# A minibinder against a Bacillales nucleotide modification associated domain

The target is a nucleotide modification associated domain-containing protein from Bacillales.

Target sequence: MKNLLIKYISRGDNHVDPNFTFLTYGDSGSRASQISNTVEPGSYVFFHTSFDRKAYITAYFYVEKILNKNDNSAEIRTLNTDSKVDDVIILGSRERSKILTSPLPFDRTLAGQLTSLKIAEDRFKGNLTELQVISNSTRSHRRLSNTDTDFLLKQCLNRG

Starting binder sequence: MTLKELVEESKKLVKELAKKMKDKGQAAELKKVFKQMVKQSEKGPEEEMVELLEIPLKNLKAQ

Co-folded model of the target and the binder:
């Protein structure tokens, strides 16, 4: 499995990552190691965040290139994005990446359809809200099967 | 199309689309995301920024 689902938190203009203009995403520490161990050129990386108390898939990158600070420091210095401080940076394809102008609800139904996430249905039957279950289950980067990736691409088709 | 013209057209289309959206949280997020994308475009060379922003503008027009 080479594809990832990545949770991000919007920090406003103080730190823009993912950057949907330059199509960059950066990570450090164990999250960077997950990228290095999983992602390659041609991978899809889907981004989700929450707003208005609901989770959404908001974008995906088709990965064109991966930079790491140990091997690619000169190229990293040329980046105009806040992610240049990170250990690993994903560069998304201009032509094959998509920013969703109509975000895809990442609700209980979608969570159950993405079987590679292994989110137990009974997690939704307890005291936690739908958003809390999804958020807690996706704190670390989650690997996506090819089947789940193809399903997500189809769900995103007319959303951006 | 110049970057300035692309930015102004994008702002107009985003505003129009956001007004039609039933989900006000999604409308606000759409406006926020595009405003941030436009602000980030100030950091790069104009020719590159036009190419990067033309794709989401084309997708907005298709809405």

All structures and outcomes described here are computed predictions, and none comes from a binding experiment.

## Helix 2 and the target's loops

The first design makes the mutation Q40→V in the binder's second helix, where the glutamine lies against target V16 and T21 and hydrogen bonds to N19. Computed binding goes down sharply, and the starting sequence remains the current lead. The variant cannot be placed reliably on the target. Valine is short and has no polar group, so it probably sacrifices both reach and the hydrogen bond.

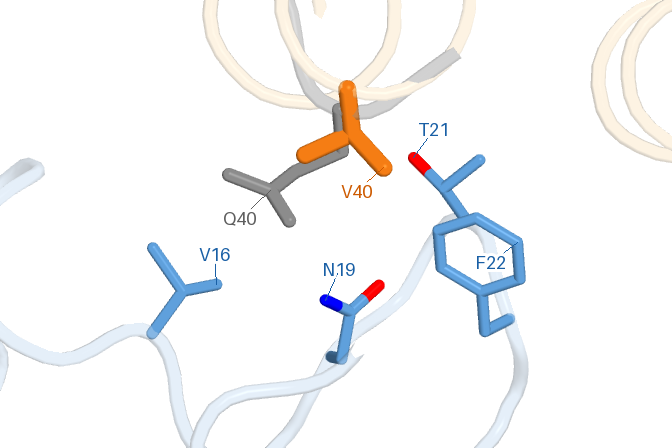
Binder Q40→V beside target V16, N19, T21 and F22, with the old side chain gray, the new one orange and target residues blue. These views use one predicted model apiece and draw its polar contacts as dashes; only those that persist from model to model count as bonds in the text.

Q40→R offers the same target residues, V16, N19 and T21, a long, charged side chain. The calculation strongly disfavors it and finds no dependable binding geometry. Taken with valine, this suggests that the site suits glutamine's particular length and neutral amide.

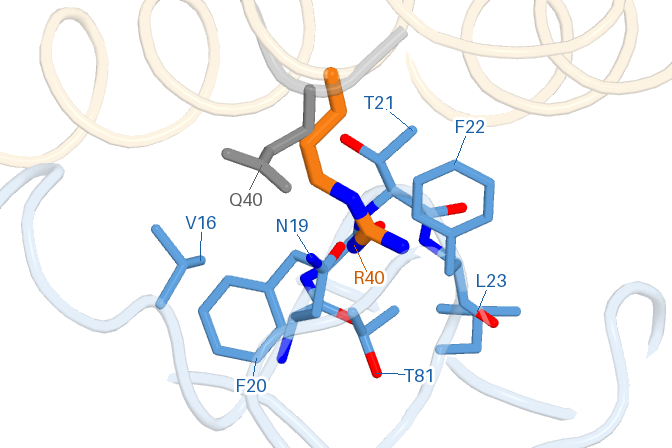
Binder Q40→R among target V16, N19, F20, T21 and F22.

Near the start of helix 2, G25→V adds a branched side chain where glycine only grazes target F51 and D52. Computed binding falls steeply, with no trustworthy model of the complex. Valine may crowd this close approach or restrict a backbone shape that glycine allows.

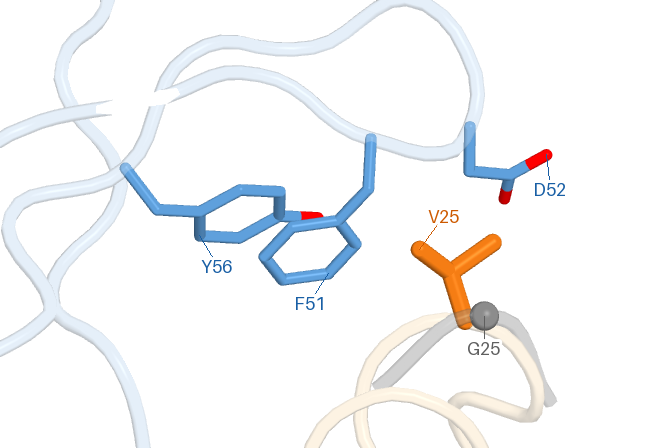
Binder G25→V near target F51, D52 and Y56.

K39→N replaces a lysine that makes marginal contact with target D13. This design is disfavored by the calculation, although the asparagine hydrogen bonds to D13. A positive charge near the aspartate may be worth more than a neutral hydrogen bond.

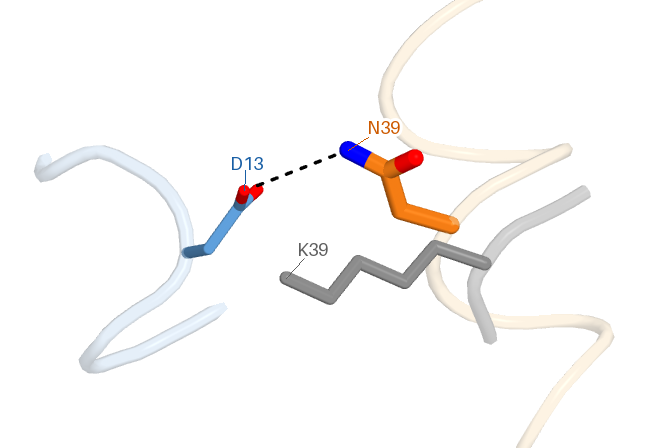
Binder K39→N opposite target D13.

## Helix 3 near target T101

P56→Y changes a proline in the binder's third helix that has no persistent contact with the target. Computed binding goes up by a large margin, and this design becomes the current lead. The tyrosine rests on target T101. Binder M49 and L52 also gain contact with target T21, and binder Q63 bonds to the backbone of target N158, while binder F34 leaves T101 and some contacts with target R94 disappear. Tyrosine likely helps by adding contact surface and by restoring the backbone NH that a helix needs and proline lacks.

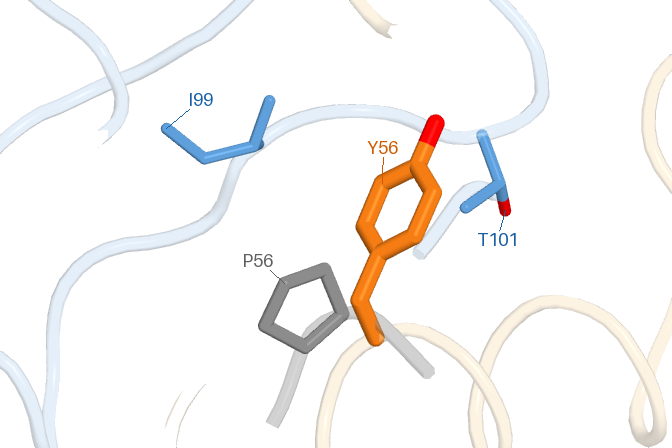
Binder P56→Y beside target I99 and T101.

## The start of helix 2, by target F51 and Y56

With the tyrosine carried forward, Q26→E alters a glutamine that now contacts target Y56 and P103 and forms hydrogen bonds with Y56, S102 and the P103 backbone. Computed binding goes down. Glutamate still touches and bonds to target Y56 but gives up S102 and P103. A likely cause is that its carboxylate, unlike an amide, cannot donate a hydrogen bond to a backbone carbonyl.

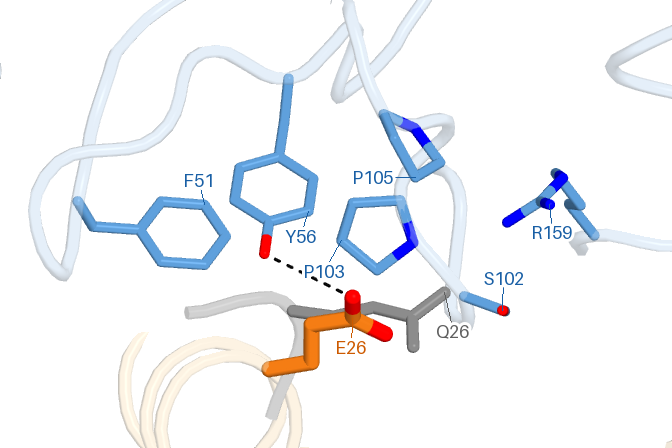
Binder Q26→E with target Y56, S102, P103 and R159.

A28→S adds a hydroxyl to an alanine that sits against target F51. The calculation disfavors the change. Serine keeps no lasting target contact, and nearby binder Q26 loses its bonds to target Y56 and S102. The aromatic ring probably suits a methyl group better than a small polar one.

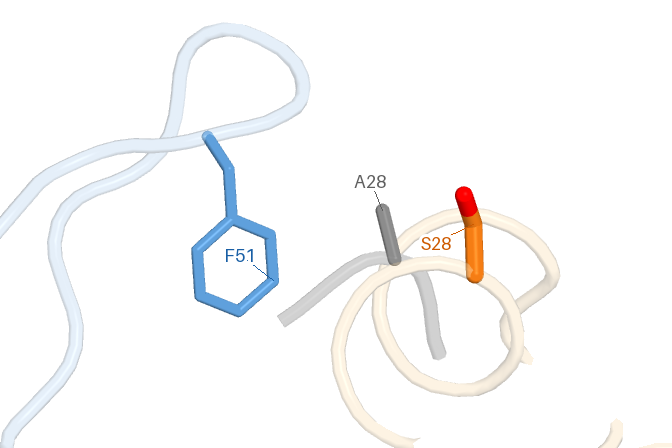
Binder A28→S next to target F51.

## The two ends of helix 3

N59→Y puts an aromatic ring where asparagine meets G160, the last residue of the target chain. Computed binding drops heavily, and the binder's position becomes uncertain. There may be too little room for the ring, though no reliable contacts are available to confirm this.

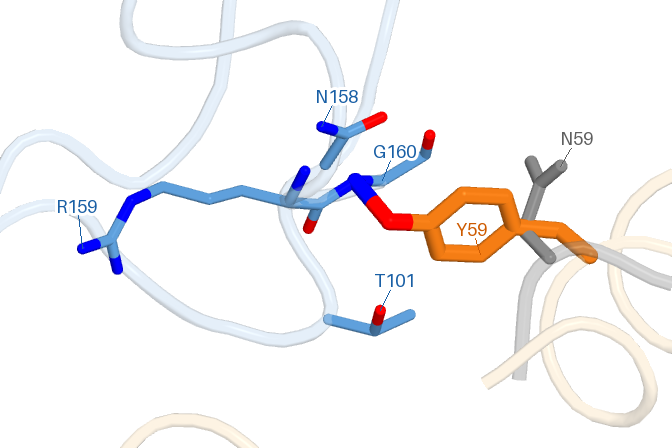
Binder N59→Y near target T101, N158, R159 and G160.

At the other end of the helix, M49→L exchanges a methionine that lies across target T21 and F22 for another hydrophobic residue. The design is strongly disfavored by the calculation. Leucine only brushes those two residues, which suggests that its shorter, branched chain cannot match methionine's reach.

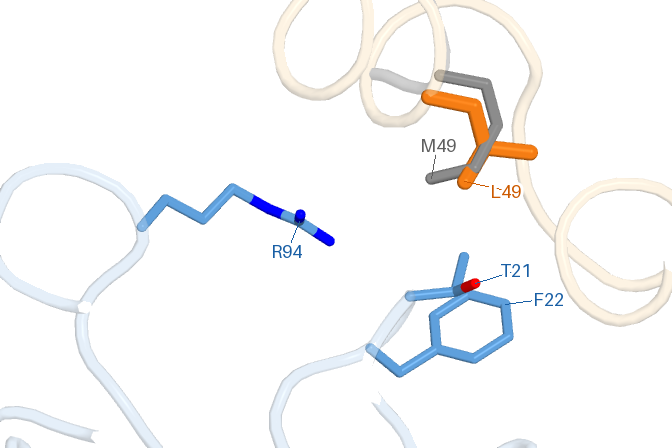
Binder M49→L with target T21, F22 and R94.

## The interface at target D52 and R94

G25→S places a small polar side chain where the current lead's glycine lightly touches target F51 and Y56. Computed binding goes down. Serine contacts F51 and hydrogen bonds to target D52, but neighboring binder Q26 loses its bonds to target Y56 and the P103 backbone. As with valine, adding a side chain here seems to disturb the local fit.

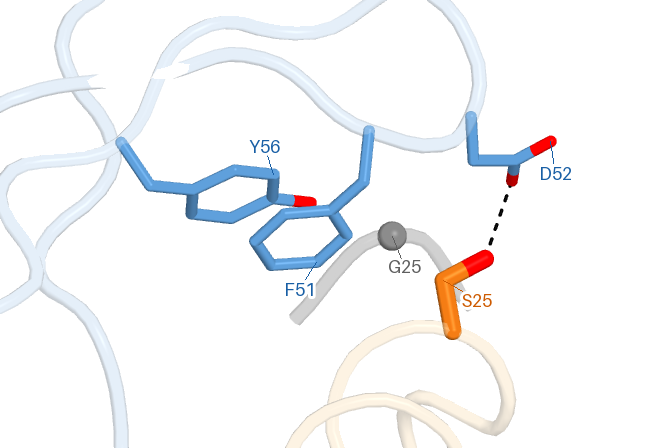
Binder G25→S beside target F51, D52 and Y56.

In helix 3, L52→Q substitutes an amide for a leucine that rests on target T21. The calculation favors this design, which becomes the current lead and carries P56→Y/L52→Q. Glutamine keeps the T21 contact, lies against target R94, and hydrogen bonds to both R94 and the backbone of target F20. Salt bridges also form from binder E48 to R94 and from binder D23 to target K54. The amide probably satisfies polar groups that leucine cannot pair with.

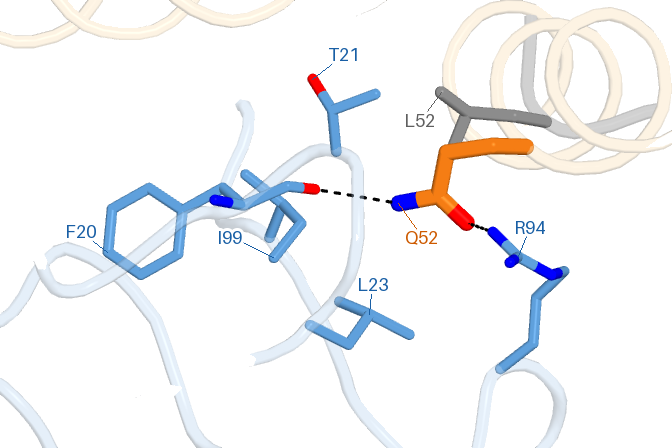
Binder L52→Q among target F20, T21, L23, R94 and I99.

## The target loops bearing P103 and F22

Q26→E is now made in this new background, where the glutamine still engages target Y56, S102 and P103. Computed binding goes down sharply. Glutamate bonds to S102, touches P103 and forms a salt bridge with target R159, yet loses target Y56 and the bond to the P103 backbone. That bond is missing from both glutamate designs, supporting the inference that this position needs a donor.

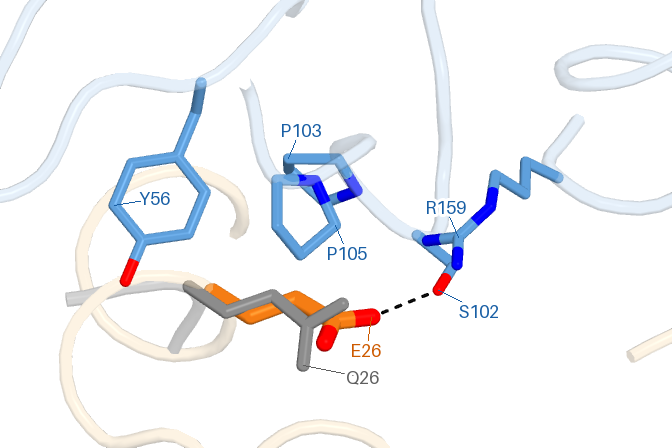
Binder Q26→E among target Y56, S102, P103, P105 and R159.

M49→Y brings a ring to the methionine's site on target T21 and F22. The result is disfavored by the calculation. Tyrosine retains both contacts, but binder K43 comes away from F22 and binder Q52 no longer lies against target R94. Together with leucine, this points to a site that prefers a slender, flexible chain.

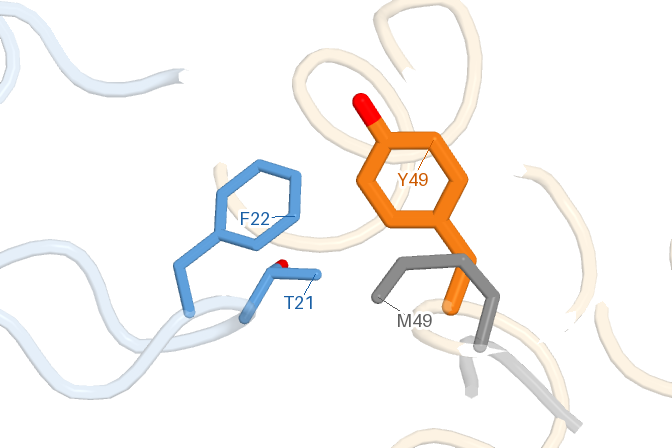
Binder M49→Y at target T21 and F22.

## Helix 2 between target F51 and D13

A28→R swaps the alanine on target F51 for a long, positive side chain. Computed binding is essentially unchanged, and the mutation is not kept. Arginine trades the F51 contact for a salt bridge with target D52, perhaps a compensation that serine could not offer.

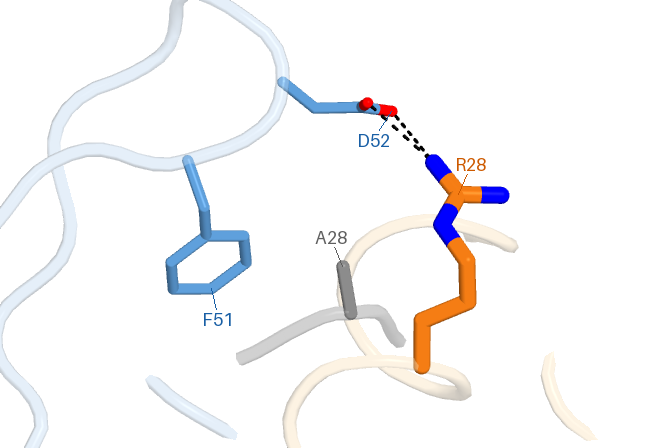
Binder A28→R near target F51 and D52.

E29→I removes the charge from a side chain nestled against target F51, Y56 and P103. The calculation shows no clear preference, so the glutamate stays. Isoleucine touches the same residues, suggesting that nonpolar contact matters more here than charge.

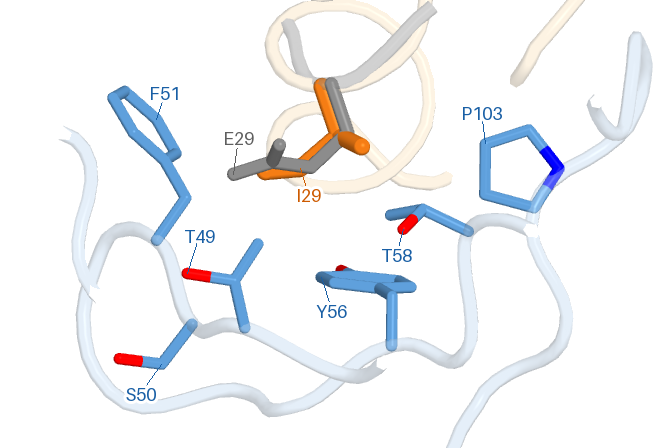
Binder E29→I with target F51, Y56, T58 and P103.

K39→R replaces the lysine, which in the current lead lies against target D13. Computed binding holds about level, and lysine is retained. Arginine keeps the contact and adds a salt bridge to D13. Given the earlier asparagine result, either long, positive side chain appears adequate.

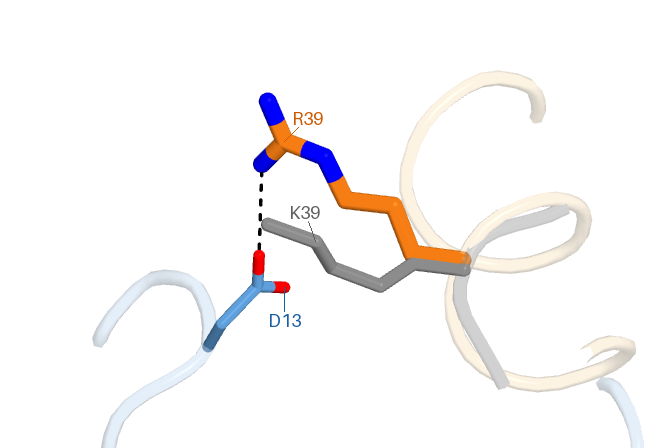
Binder K39→R facing target D13.

K32→I puts a hydrophobic residue in place of a lysine that just skims target S10. The calculation disfavors it by a wide margin. The binder shifts, with isoleucine settling on target F51, Y56 and P103, while binder D23 loses its hold on target K54 and Y56. The new nonpolar surface may draw the helix into a less favorable alignment.

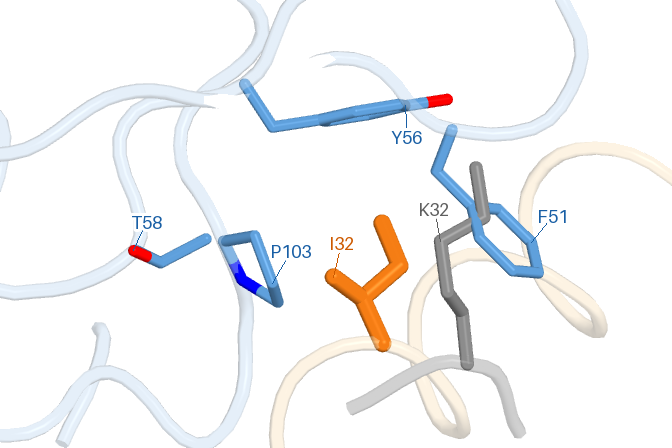
Binder K32→I with target F51, Y56, T58 and P103.

## Beside target T21 and T101

S41→P changes a helix 2 serine that has only a glancing contact with target T21. Computed binding falls far below that of the current lead, and no well-defined complex emerges. Since serine contributes little contact, the likely cause is distortion of the helix by proline, right beside binder Q40.

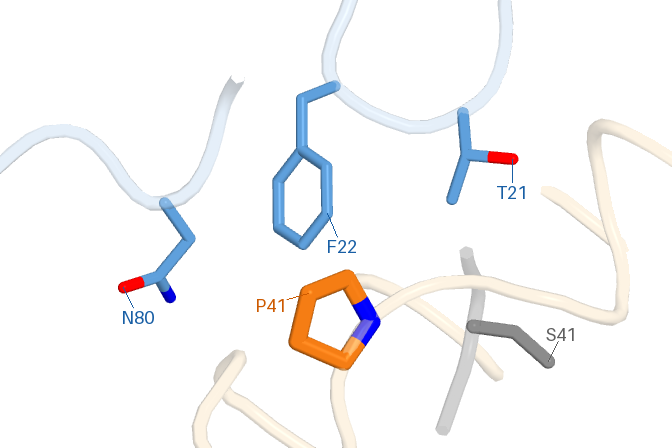
Binder S41→P near target T21, F22 and N80.

L60→Q introduces an amide where a helix 3 leucine leans on target T101. This design is strongly disfavored by the calculation, which cannot seat the binder with any certainty. The same substitution helps at binder position 52, where it finds polar partners, but here it probably removes a needed hydrophobic contact.

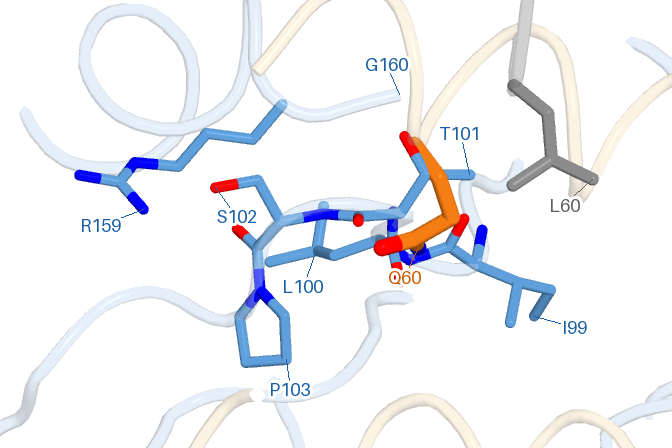
Binder L60→Q near target I99, T101, P103 and R159.

## What this target wants from a binder

The best design overall is P56→Y/L52→Q, with a confidently modelled interface and computed binding far above that of the start.

Final binder sequence: MTLKELVEESKKLVKELAKKMKDKGQAAELKKVFKQMVKQSEKGPEEEMVEQLEIYLKNLKAQ

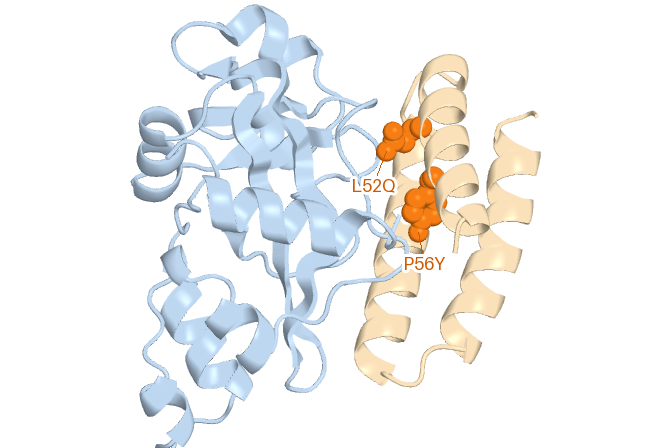
The final complex, with the target pale blue, the binder pale orange and the side chains of P56→Y/L52→Q as orange spheres.

The predictions favor glutamines at binder positions 26, 40 and 52. Q26 bonds to target S102 and the P103 backbone, Q40 to target N19, and Q52 to target R94 and the F20 backbone. They also favor well-fitted hydrophobic surface from helix 3, with methionine at 49 on target T21 and F22, tyrosine at 56 on target I99 and T101, and leucine at 60 on T101.

Along helix 2, the calculation prefers glycine at 25 and accepts alanine or arginine at 28, glutamate or isoleucine at 29, and lysine or arginine at 39. It argues against proline at binder positions 41 and 56, glutamate at 26, serine at 28, isoleucine at 32 and tyrosine at 59. An added hydrogen bond or salt bridge does not by itself raise predicted binding, particularly when existing interactions are lost along the way.